# Tuning an antibody against a mycobacterial carrier domain

The starting design is an antibody Fv whose heavy-chain loops lie across a helical face of its target, a carrier domain-containing protein from Mycobacteriaceae. Every structure and binding outcome here is a computer prediction, with nothing measured at the bench.

Target sequence: MNPIVLKFVRRRVPDAEVADFDKAIWDLDLDSLDIAEMVEVLEQEFSVNADLEKVDDCTSPAQIKDYFRALIGTE

Starting design: VH: EVQLVESGGGLIQPGGSLRLSCAASGFTFRLYDMSWVRQAPGKGLEWVSVIDDLGKIGYADSVKGRFTISRDNSKNTLYLQMSSLRAEDTAVYYCARLLLNYIQYWGQGTMVTVSS VL: DIQMTQSPFTLSASVGDRVTITCRASQSISNNLNWYQQKPGKAPKLLIYAASTLYSGVPSRFSGSESGTDFTLTISSLQPEDFATYYCQQSDSLPTTFGQGTKVEIK

Here is the predicted structure of the unmutated complex.
Amino acid sequence: MNPIVLKFVRRRVPDAEVADFDKAIWDLDLDSLDIAEMVEVLEQEFSVNADLEKVDDCTSPAQIKDYFRALIGTE
Amino acid sequence: EVQLVESGGGLIQPGGSLRLSCAASGFTFRLYDMSWVRQAPGKGLEWVSVIDDLGKIGYADSVKGRFTISRDNSKNTLYLQMSSLRAEDTAVYYCARLLLNYIQYWGQGTMVTVSS
Amino acid sequence: DIQMTQSPFTLSASVGDRVTITCRASQSISNNLNWYQQKPGKAPKLLIYAASTLYSGVPSRFSGSESGTDFTLTISSLQPEDFATYYCQQSDSLPTTFGQGTKVEIK
């Protein structure tokens, strides 16, 4: 999961690391299109379908990861 | 399923030009970084070029000024325009799909032979 | 540019042997080291990325480790299907560079 999230965060913050995933999405300069495209790649790579309302409730990349970890684990 | 299919290889004389294509399917092509990697017969792997999902490009020094990478996201196709070809450009050319900085998928390659 | 020095160039081993292949980077690359397997007449395939992360579907007998600028691919118990050439790749900076390869021959 980290390579996908890091790819999209590094579009805006080229030197970002996994430790930066606790920062707010807006503090990383990520917009709604960045998040939508990150989610599309996560869905493809893990063969899951995300609920856009639950994604919208996430305020950081770490929270998006936690949502997808739970989604993958529940099958 | 992810598929990468290279085409356009062949026999060409030194100084000639050739265009390689890579037809991609089974994924959202515009969201992935793409690369060309080559392998001379009996030799190791050599990176040639990369184009990221935003269109930023990199080249190996050995091909700068002679090769041009491009992509057409509406056709799900990666290209490599080769010119001023030399004998040392003889190789199998692989299309590659990247995630972050590693190659997840490779095509089966297309052979380019540069010989008199 | 970052040079990757891979050793050995050729390795002969028996089925069941523990096999170790090494790559050394000419400068720090963090964990940005990937391993690929290539069988004759085939495209390479990914084994390991980020120095030690096993790619999906790769058998658990493959593992990777790092110490400074030294990186190791280990096959814990060599199988007949592991006859192949192995390449490391640094992906820390452009130009990305490969080691020259290690051919593993099964006796």
């Amino acid at each position: 999961m980290n390579p996908i999230v890091l790819k999209f965060v590094r579009r805006r913050v080229p030197d970002a690391e996994v430790a930066d995933f606790d920062k707010a999405i807006w503090d990383l300069d990520l917009d709604s299109l960045d998040i939508a495209e990150m989610v599309e790649v996560l869905e493809q790579e893990f063969s899951v379908n995300a609920d856009l309302e639950k994604v919208d409730d996430c305020t950081s990349p770490a929270q998006i990861k936690d949502y997808f970890r739970a989604l993958i684990g529940t099958e | 399923e992810v598929q990468l299919v290279e085409s356009g290889g062949g026999l060409i004389q030194p100084g000639g030009s050739l265009r390689l294509s890579c037809a991609a399917s089974g994924f959202t092509f515009r969201l992935y970084d793409m690369s060309w990697v080559r392998q001379a017969p009996g030799k190791g792997l050599e990176w040639v070029s990369v184009i990221d999902d935003l269109g930023k490009i990199g080249y190996a020094d050995s091909v700068k000024g002679r090769f041009t990478i491009s992509r057409d996201n509406s056709k799900n196709t990666l290209y490599l325009q080769m010119s001023s070809l030399r004998a040392e450009d003889t190789a199998v050319y692989y299309c590659a799909r990247l995630l972050l900085n590693y190659i997840q998928y490779w095509g089966q390659g297309t052979m380019v032979t540069v010989s008199s | 540019d970052i040079q990757m020095t891979q050793s050995p160039f050729t390795l002969s081993a028996s089925v069941g042997d523990r096999v170790t292949i090494t790559c050394r980077a000419s400068q720090s690359i963090s964990n940005n080291l990937n391993w690929y397997q290539q069988k004759p007449g085939k495209a390479p395939k990914l084994l390991i990325y980020a120095a030690s992360t096993l790619y999906s579907g790769v058998p658990s007998r493959f593992s990777g480790s790092e110490s400074g600028t030294d990186f190791t691919l280990t096959i814990s118990s060599l199988q007949p299907e592991d006859f192949a050439t192995y390449y490391c790749q640094q992906s820390d900076s452009l130009p990305t560079t490969f080691g020259q390869g290690t051919k593993v021959e099964i006796k």

Numbering runs sequentially along each chain rather than following an antibody scheme. The first heavy-chain loop covers the target's V41 and its polar neighbours E37, E40, Q44 and E45. Heavy-chain D33 and D53 face a basic patch formed by the target's K7 and R11, while the third heavy-chain loop rests on the target's nonpolar P3, I4 and L6. Light-chain Y49 also leans on that proline.

Each design is built from, and compared with, the best so far, called the template.

## The light-chain edge and the nonpolar patch

The first design carries light-chain N32Y+Y55Q+S91G+T96W, replacing residues that have no steady contact with the target. Predicted binding improves, and this becomes the template. Light-chain Y32 now hydrogen bonds to the target's R10 and E17, and heavy-chain L31 gains a backbone hydrogen bond to the target's K7. Tyrosine's longer reach is a plausible explanation, although the other mutations could help indirectly.

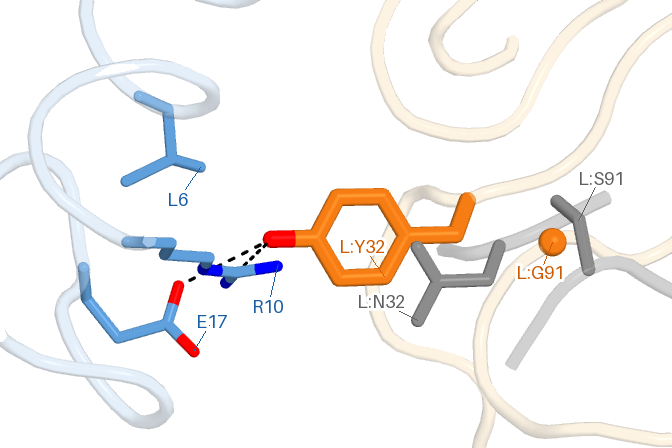
Light-chain N32Y and S91G near the target's L6, R10 and E17, with old side chains in gray, new ones in orange and target residues in blue. Here and below, any dashes link polar atoms that lie close in one sampled model; the text goes by what most predictions agree on, which may be fewer bonds.

Heavy-chain L99 sits against the target's I4 and E45 in this template. L99I makes predicted binding stronger and is carried forward. Isoleucine keeps those contacts and also reaches the target's P3. The two side chains are the same size, so branching closer to the backbone probably suits the surface better.

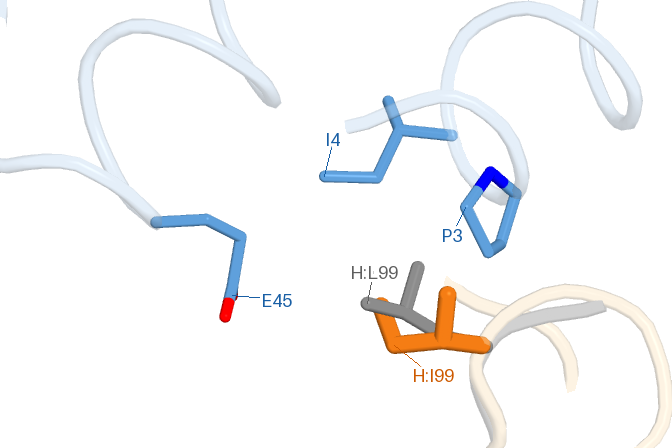
Heavy-chain L99I beside the target's P3, I4 and E45.

## The first heavy-chain loop and its neighbours

Heavy-chain F27 only grazes the target's Q44. Adding F27L should make binding weaker, so the template stands. Leucine grazes the same residue, and heavy-chain G26 gains a backbone hydrogen bond to it, but heavy-chain L31 loses its bond to the target's K7. The phenylalanine may matter mainly for shaping the loop.

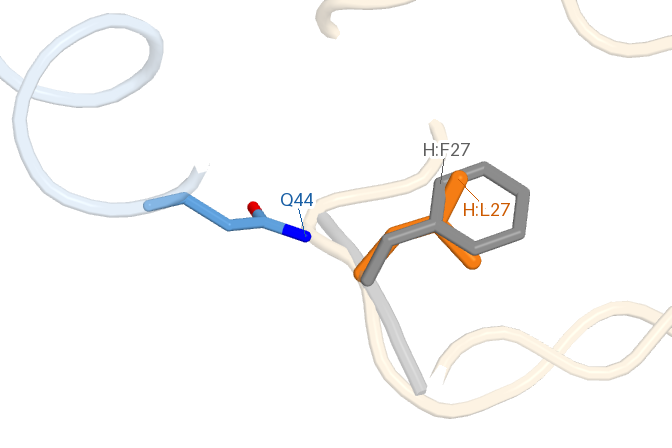
Heavy-chain F27L next to the target's Q44.

The next design combines heavy-chain D33S+I99L with light-chain Y32N+Q55H. Heavy-chain D33 forms a salt bridge with the target's K7, and heavy-chain I99 touches its P3, I4 and E45. Light-chain Y32 meets the target's L6, R10 and E17, while light-chain Q55 has no steady partner. With these mutations, the complex is predicted to form far less readily. The salt bridge and the tyrosine's contacts vanish, leucine misses the target's E45, and histidine adds no contact. Any of these losses could contribute.

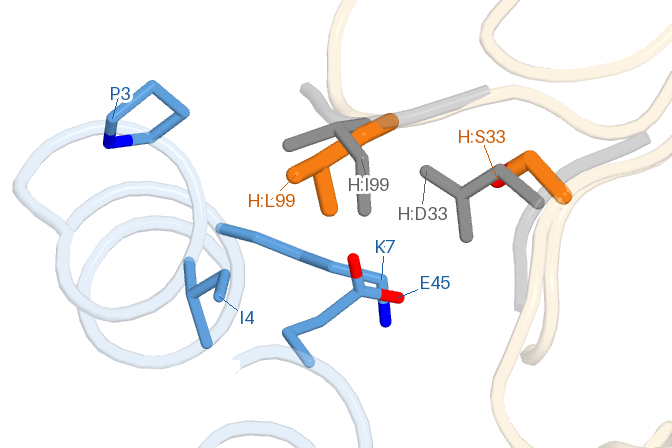
Heavy-chain I99L and D33S with the target's P3, I4, K7 and E45.

Heavy-chain L31V+Y32W+D33W+Y102N alters the leucine and tyrosine around the target's V41, the aspartate paired with its K7, and the tyrosine on its P3. This variant shows a large loss in predicted affinity. No reliable pose emerges, so its contacts cannot be read. Adjacent tryptophans may crowd the loop, and one removes a charge partner.

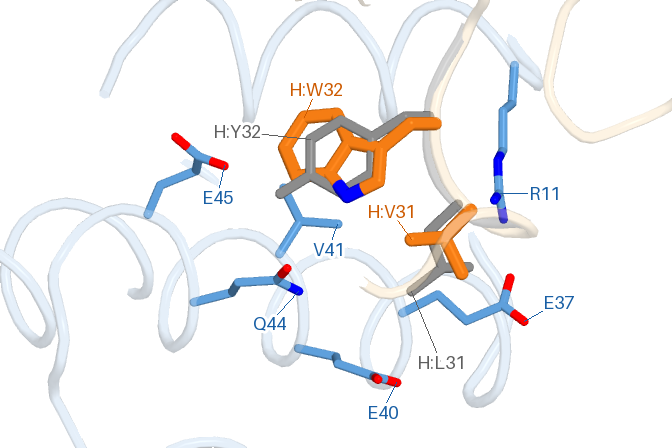
Heavy-chain L31V and Y32W laid onto the template's pose, with the target's R11, E37, E40, V41, Q44 and E45.

## Around the basic patch

Heavy-chain L54 lies against the target's R11. The L54Y mutant should bind far less avidly than the template. Tyrosine finds no steady contact, and the antibody shifts on the target, suggesting that a bulky ring does not fit where leucine does.

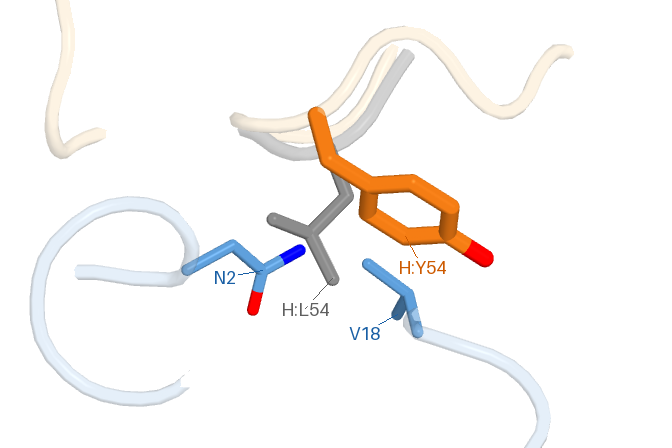
Heavy-chain L54Y near the target's N2 and V18, with the old binder laid onto the new pose.

Heavy-chain L54Q+R97K+L98D changes that same leucine, the arginine paired with the target's E45, and a leucine with no steady target contact. Computed binding improves, making this the new template. Glutamine still rests on the target's R11 and lysine preserves the salt bridge, although heavy-chain I99 loses touch with the target's I4. A flexible, polar glutamine may suit its charged neighbour, but no mutation here can be credited alone.

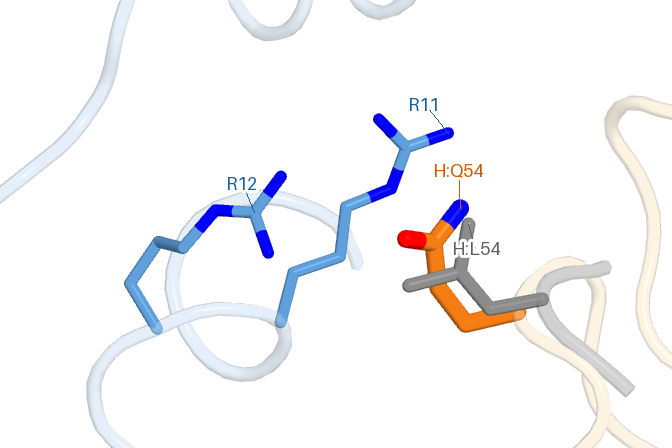
Heavy-chain L54Q beside the target's R11 and R12.

Next comes heavy-chain L31F+Q54L+I99L+N101D. The outgoing leucine covers the target's E37, E40 and V41, the glutamine touches its R11, the isoleucine touches its P3, and the asparagine has no steady partner. Together, the mutations make predicted binding much weaker. Phenylalanine keeps the old contacts, but heavy-chain T28 loses its hydrogen bond to the target's E40, and heavy-chain Y32 loses its packing. Heavy-chain L54 only brushes the target's R11. The larger ring may displace its neighbours, though both reversions to leucine could also cost something.

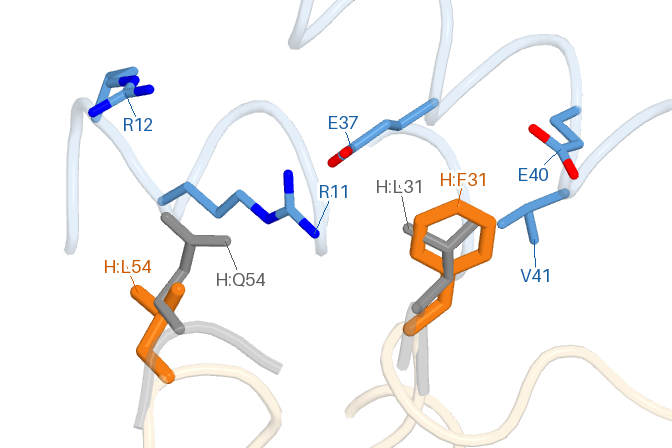
Heavy-chain L31F and Q54L with the target's R11, R12, E37, E40 and V41.

Heavy-chain D53 forms salt bridges with the target's K7 and R11. Introducing D53I should make binding far weaker. The antibody can no longer be placed with confidence. Since this mutation comes alone, it strongly suggests that the basic patch needs a negative partner here, a role isoleucine cannot fill.

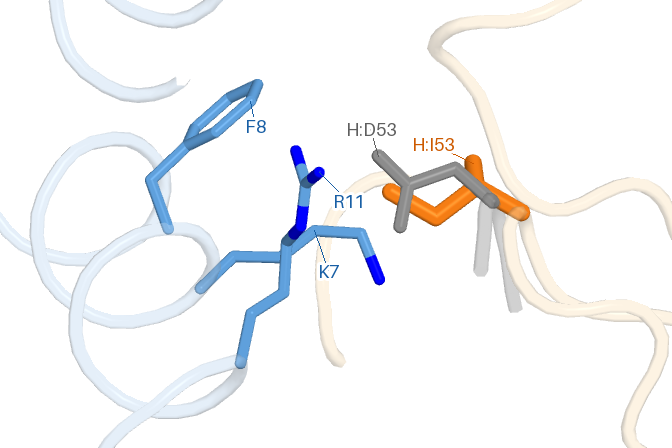
Heavy-chain D53I with the target's K7, F8 and R11.

Another design joins heavy-chain D33E+I99V+Y102L to light-chain Y32T. The outgoing heavy-chain residues contact the target's K7 and P3, and the light-chain tyrosine bonds to its R10 and E17. After these changes, the complex is expected to form much less readily. Glutamate keeps the salt bridge, but valine meets the target's I4 instead of P3, and heavy-chain L100 also leaves that proline. Neither the new leucine nor the threonine holds a contact. The loss therefore seems likelier to come from these missing contacts than from charge pairing.

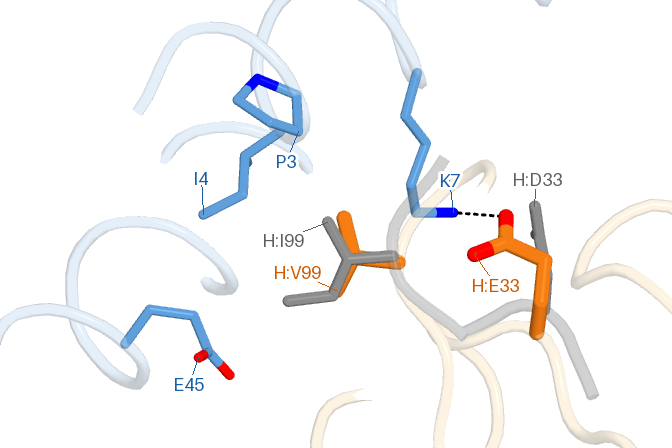
Heavy-chain I99V and D33E with the target's P3, I4, K7 and E45.

## Along the acidic helix

Heavy-chain R30L+Y32F+Y102M replaces the arginine bridging the target's E37 and E40, the tyrosine on its V41 and E45, and the tyrosine on its P3. The result is a large drop in computed affinity. Phenylalanine and methionine preserve the packing, but the arginine's salt bridges and the hydrogen bond to the target's E45 disappear. Heavy-chain L31 and Q54 also lose contacts with the basic patch. Nonpolar contact alone appears to be a poor match for this acidic helix.

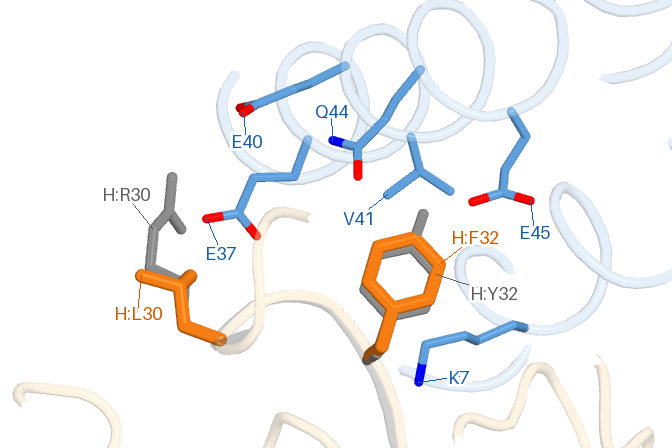
Heavy-chain Y32F and R30L with the target's K7, E37, E40, V41, Q44 and E45.

In heavy-chain T28R+D33W+D53Y+Q104R, the outgoing threonine hydrogen bonds to the target's E40 and Q44, the glutamine to its E45, and the aspartates pair with its basic patch. This mutant should bind much less avidly than the template. It has no dependable pose. Whatever the arginines might offer the acidic helix, replacing both aspartates with large rings probably outweighs it.

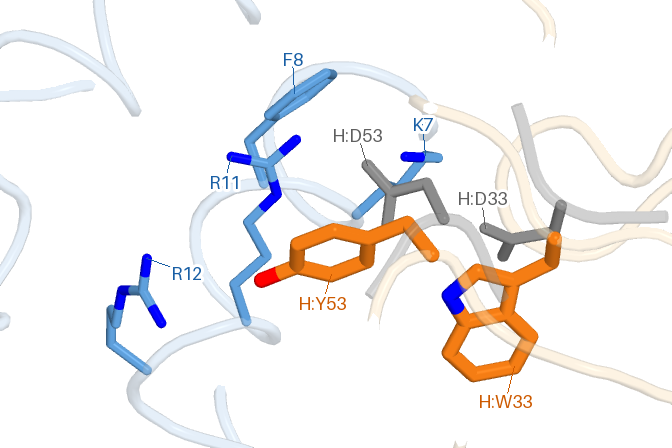
Heavy-chain D53Y and D33W laid onto the template's pose, with the target's K7, F8, R11 and R12.

Heavy-chain Y32K changes only the tyrosine that covers the target's V41 and E45 and hydrogen bonds to the latter. Predicted binding deteriorates sharply. Lysine still touches the target's V41, but bonds to its Q44 instead of pairing with E45, and heavy-chain L31 loses its backbone bond to the target's K7. A positive charge near an acid does not guarantee a salt bridge, and tyrosine's rigid ring probably places its polar tip better.

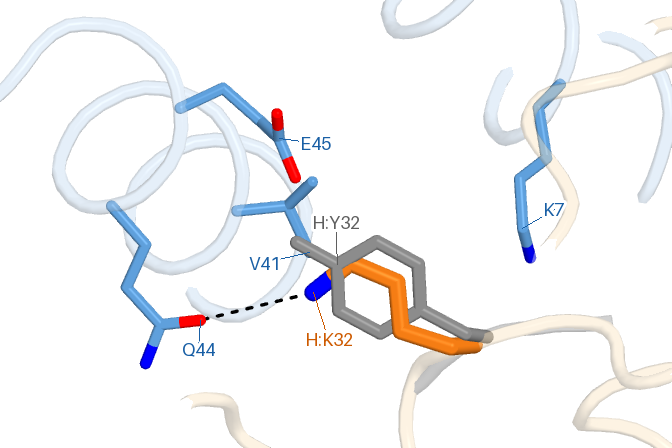
Heavy-chain Y32K with the target's K7, V41, Q44 and E45.

## Across both helices

Heavy-chain I99 rests on the target's P3 in the current template. I99H makes modelled binding far weaker. Histidine contacts the target's I4 and hydrogen bonds to its E45, but neither it nor heavy-chain L100 now touches the proline. The new bond apparently cannot repay the lost nonpolar fit.

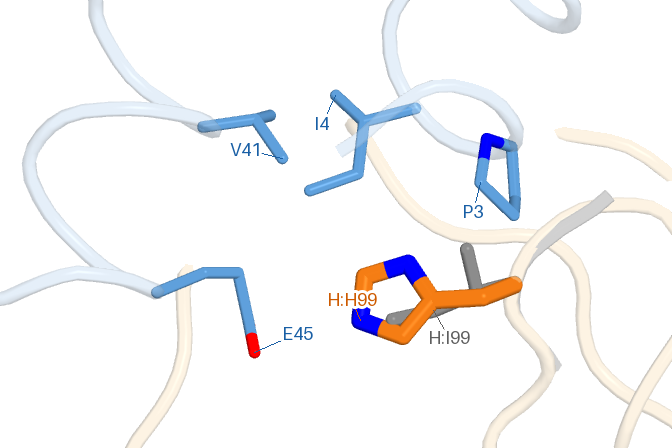
Heavy-chain I99H among the target's P3, I4, V41 and E45.

Heavy-chain F27L+T28Y+Y32S changes the phenylalanine skimming the target's Q44, the threonine bonded to its E40 and Q44, and the tyrosine over its V41 and E45. Adding these mutations should loosen binding greatly. The new tyrosine lies against the threonine's partners without hydrogen bonding, serine makes no steady contact, and heavy-chain K97 loses its salt bridge to the target's E45. These polar losses likely add to the cost of heavy-chain F27L seen alone.

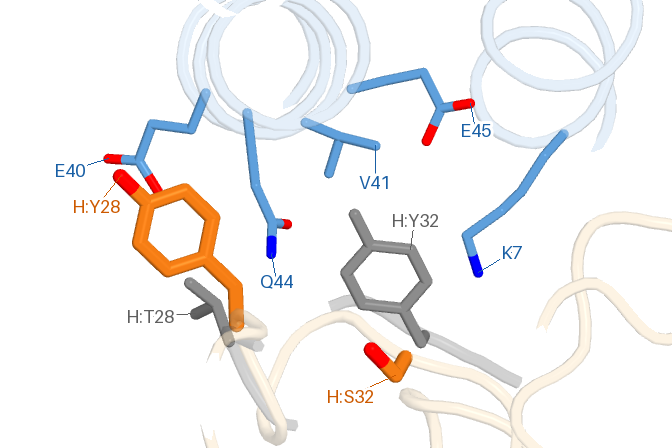
Heavy-chain T28Y and Y32S with the target's K7, E40, V41, Q44 and E45.

Heavy-chain L31I+Y102F comes paired with light-chain Y32M. The leucine covers the target's E37, E40 and V41 and makes a backbone bond to its K7. The heavy-chain tyrosine touches the target's P3, and the light-chain tyrosine its R10 and E17. With these changes, the complex is predicted to form far less readily. Phenylalanine stays on the proline, but isoleucine loses the target's K7 and E37, and methionine finds no steady partner. Heavy-chain D53 also ends up near the target's E37, so repulsion between like charges may compound the lost hydrogen bonds.

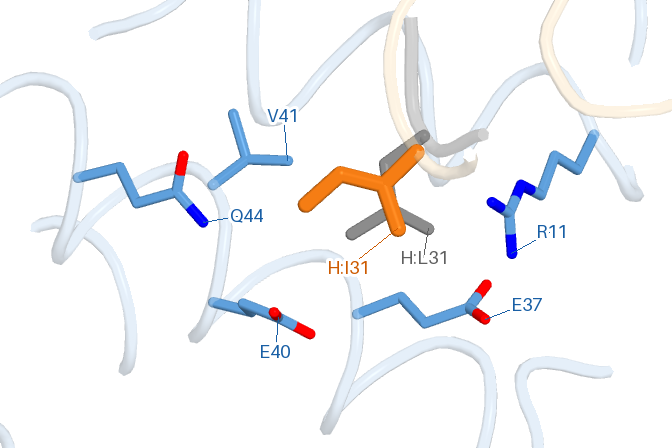
Heavy-chain L31I with the target's R11, E37, E40, V41 and Q44.

## The whole interface

The best design overall carries heavy-chain L54Q+R97K+L98D+L99I and light-chain N32Y+Y55Q+S91G+T96W. It is predicted to bind far better than the start, and its interface is modelled with confidence.

Final design: VH: EVQLVESGGGLIQPGGSLRLSCAASGFTFRLYDMSWVRQAPGKGLEWVSVIDDQGKIGYADSVKGRFTISRDNSKNTLYLQMSSLRAEDTAVYYCAKDILNYIQYWGQGTMVTVSS VL: DIQMTQSPFTLSASVGDRVTITCRASQSISNYLNWYQQKPGKAPKLLIYAASTLQSGVPSRFSGSESGTDFTLTISSLQPEDFATYYCQQGDSLPWTFGQGTKVEIK

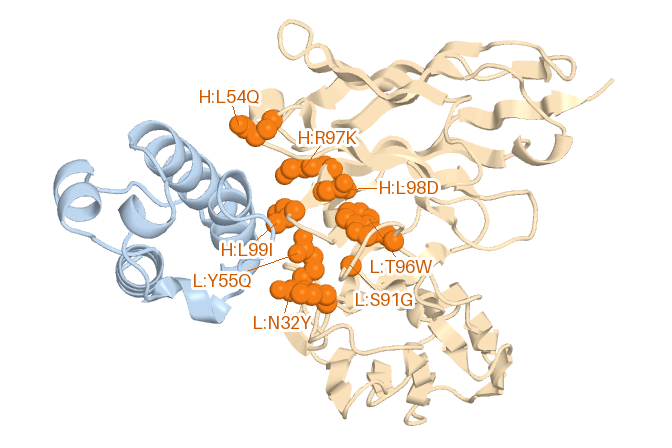
The final complex, with the target in pale blue, the binder in pale orange and side chains that differ from the start as orange spheres.

The predictions favor a binder that answers each charged patch with the opposite charge. Heavy-chain D53 and D33 meet the target's K7 and R11 patch, with the clearest evidence for D53. Heavy-chain R30 pairs with the target's E37 and E40, and a basic residue at heavy-chain position 97 pairs with its E45. Hydrogen bonds from heavy-chain T28, Y32 and Q104 line the acidic helix, while light-chain Y32 extends the interface to the target's R10 and E17.

They also favor particular shapes: isoleucine at heavy-chain position 99, joining heavy-chain L100 and Y102 around the target's P3, phenylalanine at heavy-chain position 27, and glutamine or leucine at heavy-chain position 54. Heavy-chain L31 looks worth keeping too, although it only ever changes alongside other residues. The changes to avoid are removing charge partners, trading away the hydrogen-bonding tyrosines, putting bulky rings beside the basic patch, and giving up packing on the target's P3 for a new polar contact.